Client: The target is a bacterial PRC-barrel domain containing protein: MQLLSSQSLLGTRVENSKGESLGTIKELMIDIKHGRIAYAVLDFGGFLGIGNKLFALPWGGFVLNTAREVIVLDIPRERLENAEGFDKDHWPTMDDPEFAARIYDYYGSARYWEAPTR

The starting nanobody is: QVQLVESGGALVQPGGSLRLSCAASGFTVSKYAVSWYRQAPGKEREWVAAISGYGGYTSYEDSVKGRFTISRDDARNTVYLQMNSLKPEDTAVYYCARVREYSSGNSYYWGQGTQVTVSS

Computed backbone of the complex, before any changes:
């Protein structure tokens, strides 16, 4: 068992394995039905004149690096740049099954909600 | 132009094996995640397996774990689904798919599908 408070995660920098910035954690979206984190919402810097874009990503690939106090997600930066993003004032309906499928398919991530029940 | 073309579907007996291919063009399978879906008659399309592109991480729907293996051949730009211990309930049209860049809503590239039939 490895625990961190959600407060410790918010605002933490995210980098890929090459050390490229992927932004910071803005929010954790918790699936209360399954008791799992469905998404991390990253705040990835926008270009000049436009506010930052937010991105929902599957949680399962994030790894804490305590020595550097960052979270590592092993994806190329361009993958995030090309992803479906959204505006801080216009969040998508994240509990829509089609949204979840699209996000997990984009990254090829394992779907925690299809695990067997006891 | 991004295109995905499935092949390898066939009629097989229960317990048999089959390998599906998803030939990709317009993108590199080592850089984009590719998923397999299937749709049985009268049912909604369901996710089966995925390979993440970078890193090659694989994941599977629970009912196929241990029986199906997703893999890829970067030189041929092709994703495979090896299906072993096939059951009648695996009968479906199998599709490979990739999510489109910069899109929202129903924004996938889909192949045309390949029919797998498992019957005595």
């Amino acid at each position: 068992m490895q625990l961190l408070s959600s407060q410790s995660l918010l605002g933490t920098r995210v980098e890929n394995s090459k050390g490229e910035s992927l932004g910071t954690i803005k929010e954790l979206m918790i699936d209360i039905k399954h008791g799992r984190i469905a998404y991390a919402v990253l705040d990835f810097g926008g270009f000049l004149g436009i506010g930052n874009k937010l991105f929902a990503l599957p949680w399962g690939g994030f790894v804490l690096n305590t020595a550097r106090e960052v979270i590592v997600l092993d994806i190329p930066r361009e993958r995030l740049e090309n992803a479906e993003g959204f505006d801080k004032d216009h969040w998508p309906t994240m509990d829509d099954p089609e949204f979840a499928a699209r996000i997990y398919d984009y990254y090829g991530s394992a779907r925690y909600w299809e695990a067997p029940t006891r | 132009q991004v295109q995905l073309v499935e092949s390898g579907g066939a009629l097989v007996q229960p317990g048999g094996s089959l390998r599906l291919s998803c030939a990709a063009s317009g993108f590199t399978v080592s850089k984009y995640a590719v998923s397999w879906y299937r749709q049985a008659p009268g049912k909604e399309r369901e996710w089966v397996a995925a390979i993440s592109g970078y890193g090659g991480y694989t994941s599977y729907e629970d009912s196929v774990k241990g029986r199906f293996t997703i893999s890829r051949d970067d030189a041929r730009n092709t994703v495979y689904l090896q299906m072993n211990s096939l059951k009648p309930e695996d009968t479906a049209v199998y599709y490979c798919a990739r999510v489109r860049e910069y899109s929202s809503g129903n924004s996938y590239y889909w192949g045309q599908g390949t029919q797998v039939t498992v019957s005595s």

Consultant: Every structure and binding outcome here comes from computation rather than experimental measurement.

Client: Numbering sequentially along each chain, what does Arg100Lys do in the binder's CDR3?

Consultant: Predicted affinity increases, and this mutant becomes the incumbent, the design that later substitutions build on. Neither arginine nor lysine keeps a steady contact with the target. Elsewhere, binder Glu101 gains packing against target Asn82, while binder Asp62 loses contact with target Pro116. The benefit may be indirect, through how the loop settles.

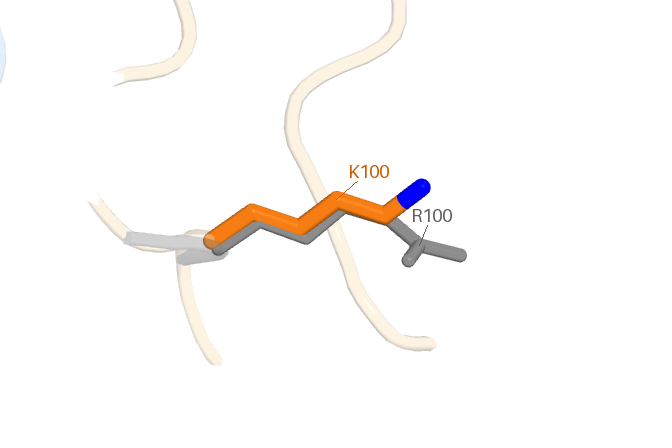
Arg100Lys, with the old side chain gray and the new one orange; target residues, blue in close-ups, are too distant to appear. Only one of the repeated predictions is pictured each time, with dashes for its possible hydrogen bonds; the text goes by what most predictions agree on, which may be fewer bonds.

Client: What about Tyr54Gly in CDR2?

Consultant: It is predicted to be strongly deleterious. The tyrosine rests against target Asp74 and Pro76, and the mutant has no reliable placement on the target. Glycine removes that packing surface and makes the backbone more flexible, either of which could be costly.

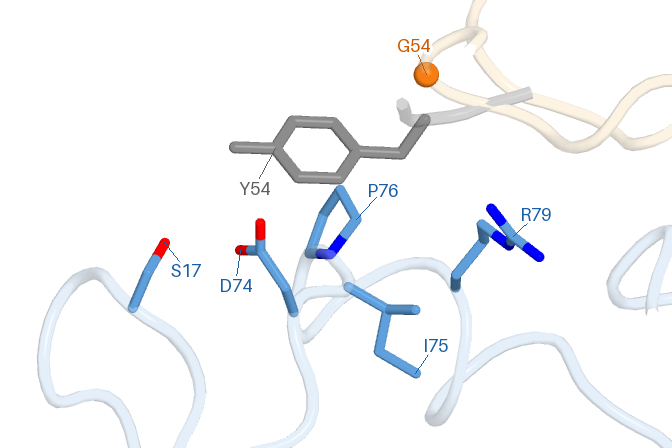
Tyr54Gly overlaid on the incumbent's pose, near target Asp74, Ile75, Pro76 and Arg79.

Client: How does Glu101Thr fare in CDR3?

Consultant: Predicted affinity decreases sharply, so Glu101 stays. The glutamate lies against target Asn82, whereas the mutant's contacts are too uncertain to describe. Threonine drops the negative charge and branches close to the backbone, and either feature might suit this loop poorly.

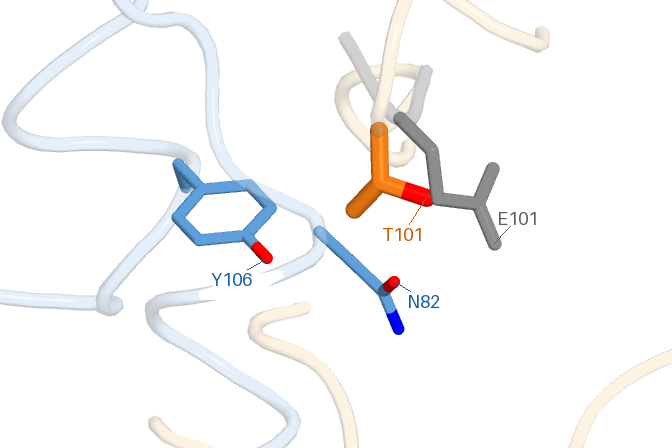
Glu101Thr on the incumbent's pose, beside target Asn82 and Tyr106.

Client: And Val99Asp, in the same loop?

Consultant: That is expected to hurt badly. Valine nestles against target Arg102, Asp105 and Tyr106, and no convincing complex emerges with aspartate. A likely reason is that it trades nonpolar packing for a negative charge next to the target's own Asp105.

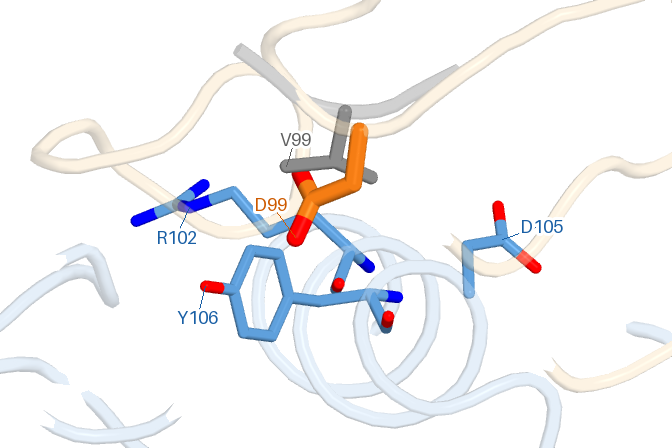
Val99Asp superimposed on the incumbent, with target Arg102, Asp105 and Tyr106.

Client: What happens with Ala33Leu in CDR1?

Consultant: It is predicted to destabilize the complex severely. The small alanine already touches target Tyr107, which suggests there is little room for leucine's three extra carbons. Crowding is only an inference, since the mutant cannot be placed dependably.

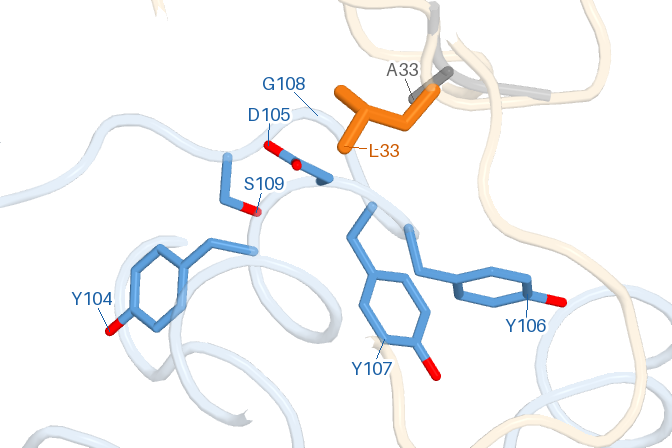
Ala33Leu on the incumbent's pose, facing target Tyr104 through Ser109.

Client: Back in CDR3, what is the effect of Ser103Tyr?

Consultant: A large decrease in predicted affinity. Serine only grazes target Glu84 and Arg102, yet the tyrosine mutant has no clear binding arrangement. Those light contacts do not explain such a loss.

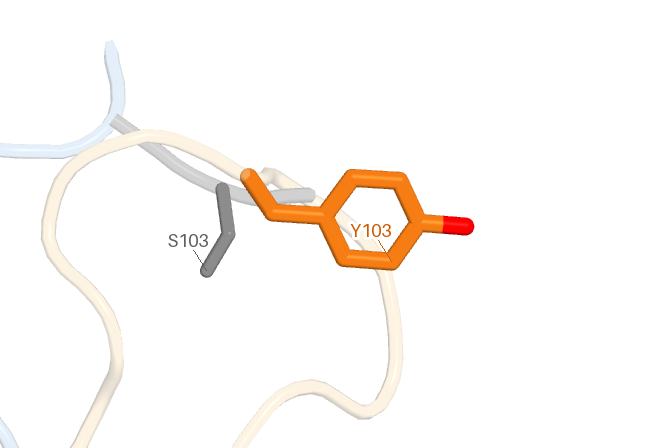
Ser103Tyr on the incumbent's pose, with no target residue near enough to draw.

Client: And Ser103Glu at that position?

Consultant: This too is predicted to be highly deleterious, with no trustworthy model of its contacts. Since an aromatic and an acidic replacement both fare poorly, the loop may need a small residue here to hold its shape. Ser103 remains.

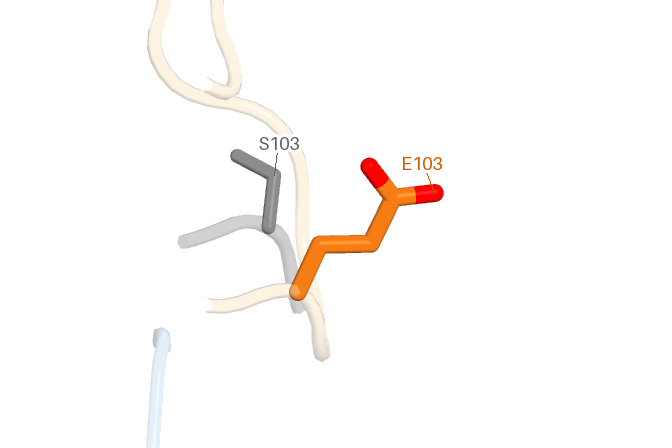
Ser103Glu, with no target residue within drawing distance.

Client: What does Lys31Asp do in CDR1?

Consultant: It is predicted to be neutral, so the incumbent keeps Lys31. Lysine just brushes target Arg79. The aspartate mutant forms a backbone hydrogen bond to that arginine, and binder Tyr32 gains a hydrogen bond to it too. Extra bonds and a charge reversal bring no clear net gain, perhaps because water competes for these partners.

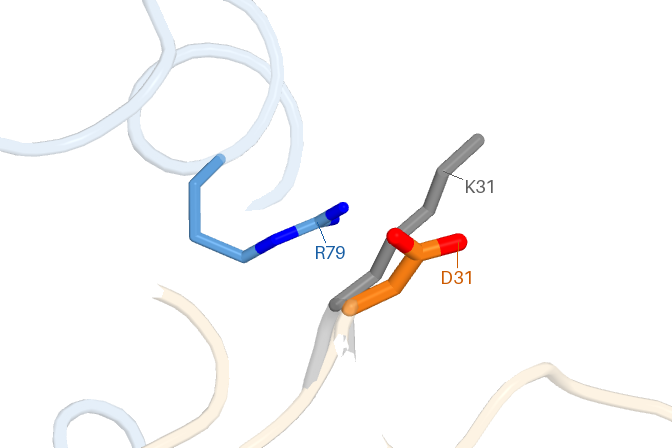
Lys31Asp beside target Arg79.

Client: How about Tyr102Asp in CDR3?

Consultant: Predicted affinity decreases steeply. Tyr102 engages target Asn82 through a backbone-to-backbone hydrogen bond, further hydrogen bonding and packing. Aspartate could in principle keep the backbone bond, but the mutant finds no dependable fit, suggesting that the ring helps seat this part of the loop.

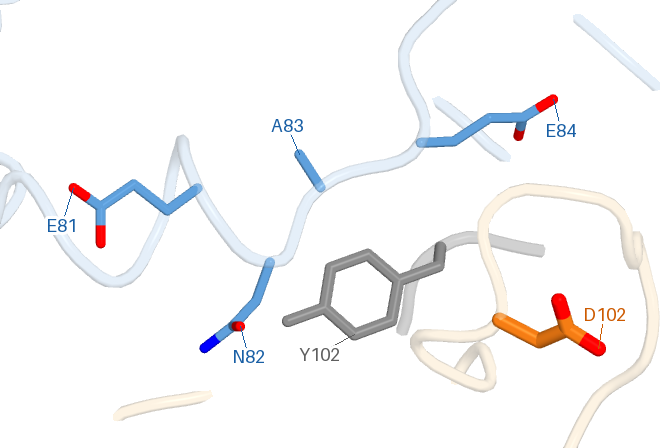
Tyr102Asp with target Glu81, Asn82, Ala83 and Glu84.

Client: Further along CDR3, what comes of Tyr108Arg?

Consultant: It is expected to hurt a great deal. The tyrosine lies against target Arg102 and Asp105, hydrogen bonding to the former's backbone and to the latter. The mutant's position is unresolved. Arginine might seem a good partner for the target's aspartate, but it lacks the rigid ring and may be repelled by target Arg102.

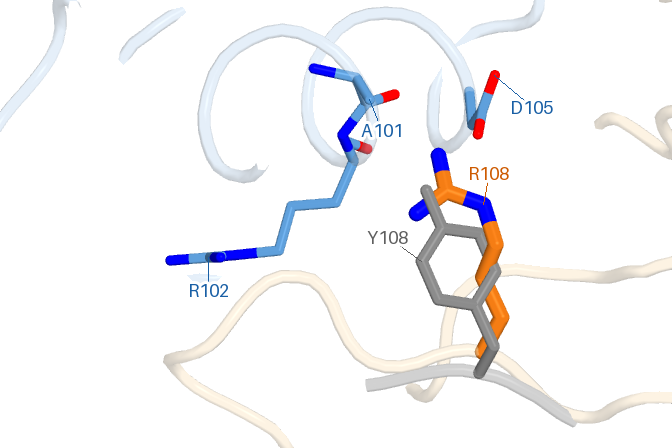
Tyr108Arg overlaid on the incumbent, with target Ala101, Arg102 and Asp105.

Client: What does Glu101Asp do in that loop?

Consultant: It is predicted to be beneficial, and this mutant becomes the incumbent, with Lys100 retained. Aspartate keeps glutamate's packing against target Asn82 and adds a salt bridge to target Arg79. Binder Tyr102 also gains packing with target Ala83 and Glu84, as does binder Trp47 with target Glu114. The charge is unchanged, so shortening the side chain by one carbon probably positions the carboxylate better.

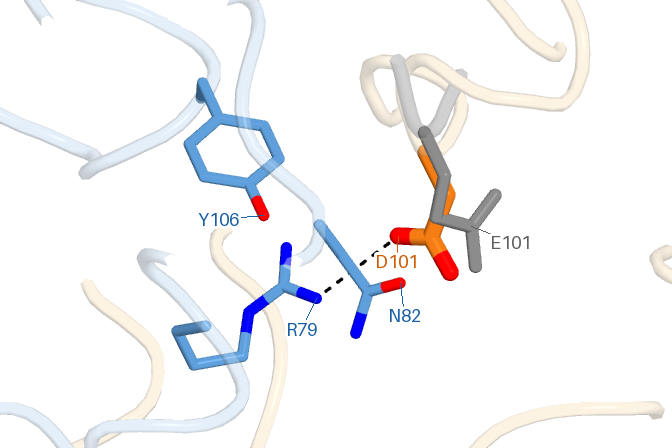
Glu101Asp among target Arg79, Asn82 and Tyr106.

Client: From there, what about Asp101His?

Consultant: Histidine is predicted to destabilize the complex greatly, so Asp101 stays. It leans on target Glu84, giving up the salt bridge to target Arg79 and the packing against Asn82.

Binder Tyr102 exchanges its backbone bond with target Asn82 for hydrogen bonds to target Glu84 and Gly85, and binder Tyr57 gains one to target Asp74. Meanwhile, binder Ser35 loses its hydrogen bond to target Asp105, and binder Trp47 leaves target Glu114. The interface appears to shift, and the new contacts apparently cannot replace the old.

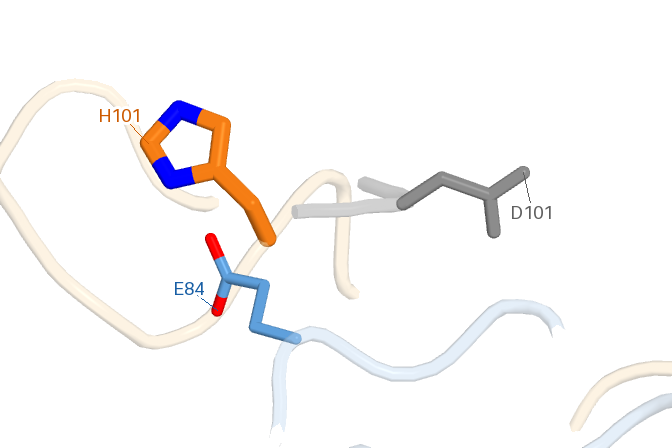
Asp101His near target Glu84, with the earlier binder laid onto the mutant's pose.

Client: How does Tyr102Asp behave with Asp101 in place?

Consultant: Predicted affinity decreases, though less drastically than in the earlier background. The backbone bond to target Asn82 survives, but the packing against target Ala83 and Glu84 disappears. The neighbouring salt bridge may steady the loop without making up for the missing ring.

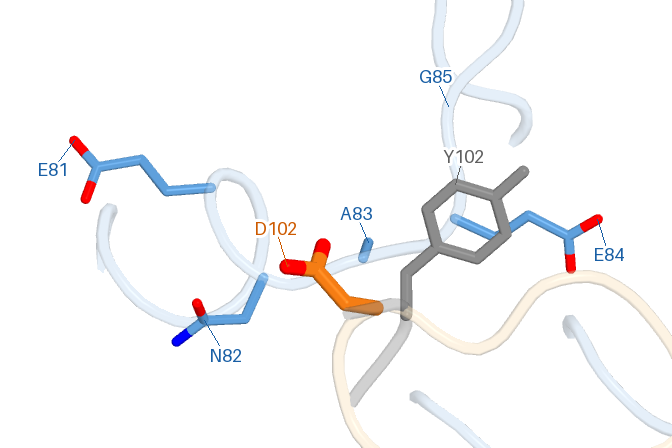
Tyr102Asp alongside target Glu81 through Gly85.

Client: What is the outcome for Tyr32Arg in CDR1?

Consultant: It is predicted to be very deleterious. Tyrosine lies against target Arg79, and aromatic rings are generally good partners for arginine. A second positive charge would plausibly repel it instead, although the mutant yields no credible structure to confirm that.

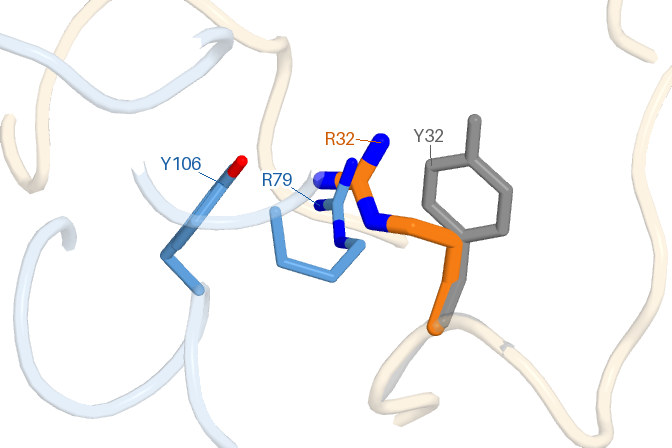
Tyr32Arg on the incumbent's pose, near target Arg79 and Tyr106.

Client: And Val99Leu in CDR3?

Consultant: Leucine is expected to hurt severely. Valine's fit against target Arg102, Asp105 and Tyr106 gives way to an ill-defined complex. Leucine is also nonpolar, so charge cannot explain both losses at this position. The site probably needs valine's compact, branched shape as well.

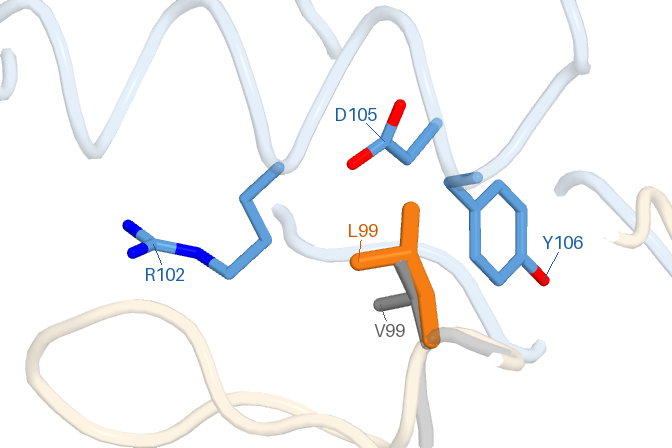
Val99Leu overlaid on the incumbent, with target Arg102, Asp105 and Tyr106.

Client: What does Tyr102Val give?

Consultant: A steep decrease in predicted affinity. The tyrosine bonds through its backbone to target Asn82 and covers target Ala83 and Glu84, while the valine mutant cannot be positioned with confidence. Together with the aspartate results, this suggests that short side chains, polar or not, cannot stand in for the ring.

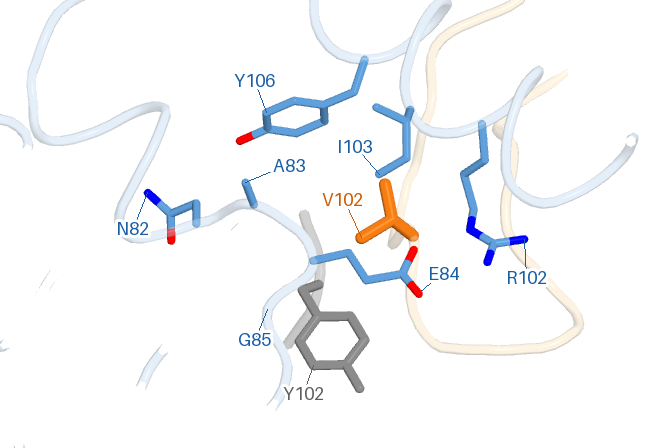
Tyr102Val on the incumbent's pose, with target Asn82 through Gly85, Arg102 and Tyr106.

Client: How does Lys31Trp fare in CDR1?

Consultant: It is predicted to be strongly destabilizing. Lysine's faint contact with target Arg79 does not account for that, and the mutant's contacts are uncertain. Since aspartate is tolerated here, tryptophan's bulk is a likelier cause than the lost positive charge.

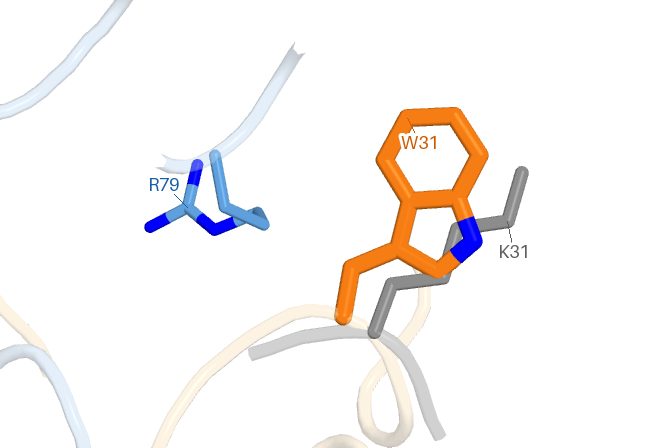
Lys31Trp superimposed on the incumbent, beside target Arg79.

Client: And Tyr54Val in CDR2?

Consultant: Predicted affinity decreases greatly. In this incumbent, the tyrosine rests on target Pro76, and valine leaves no well-defined complex. With glycine also faring poorly, the position seems to need the reach and flat face of a ring, a common partner for proline.

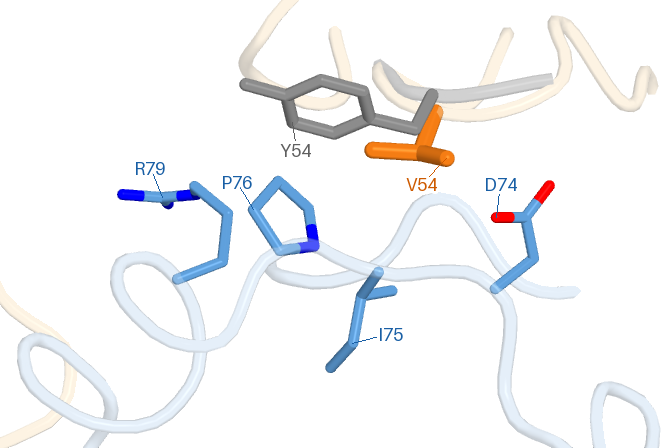
Tyr54Val on the incumbent's pose, with target Asp74, Ile75, Pro76 and Arg79.

Client: Which design is best overall?

Consultant: The one carrying Arg100Lys and Glu101Asp. Its predicted affinity is far above that of the start, and its interface is modelled with moderate confidence. Its sequence is: QVQLVESGGALVQPGGSLRLSCAASGFTVSKYAVSWYRQAPGKEREWVAAISGYGGYTSYEDSVKGRFTISRDDARNTVYLQMNSLKPEDTAVYYCARVKDYSSGNSYYWGQGTQVTVSS

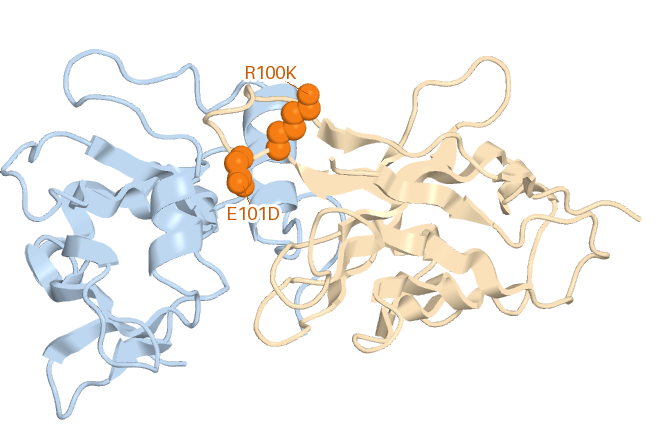
The whole final complex, with the target pale blue, the binder pale orange, and binder Lys100 and Asp101 as orange spheres.

Client: What does this target want from a binder?

Consultant: The predictions favor a close fit to two patches. Around target Pro76 to Glu84, they favor a short acid at binder position 101, paired with target Arg79, and tyrosines at binder positions 32, 54 and 102. These rest on target Arg79, Pro76 and the Ala83–Glu84 stretch respectively, with binder Tyr102 also bonding through its backbone to target Asn82.

Around the target helix bearing Asp105, they favor compact nonpolar residues, binder Ala33 and Val99, along with Tyr108 for packing and hydrogen bonding. The binder's framework also takes part: Ser35 and Tyr37 hydrogen bond to target Asp105, and Trp47 lies against target Arg111 and Glu114, though no substitution tests those three.

Binder positions with little or no contact matter too, with lysine preferred over arginine at 100 and serine favored at 103. The predictions argue against replacing the tested tyrosines with short or charged residues, adding bulk at 31, 33, 99 or 103, removing the acid at 101, or placing like charges beside target Arg79, Arg102 or Asp105.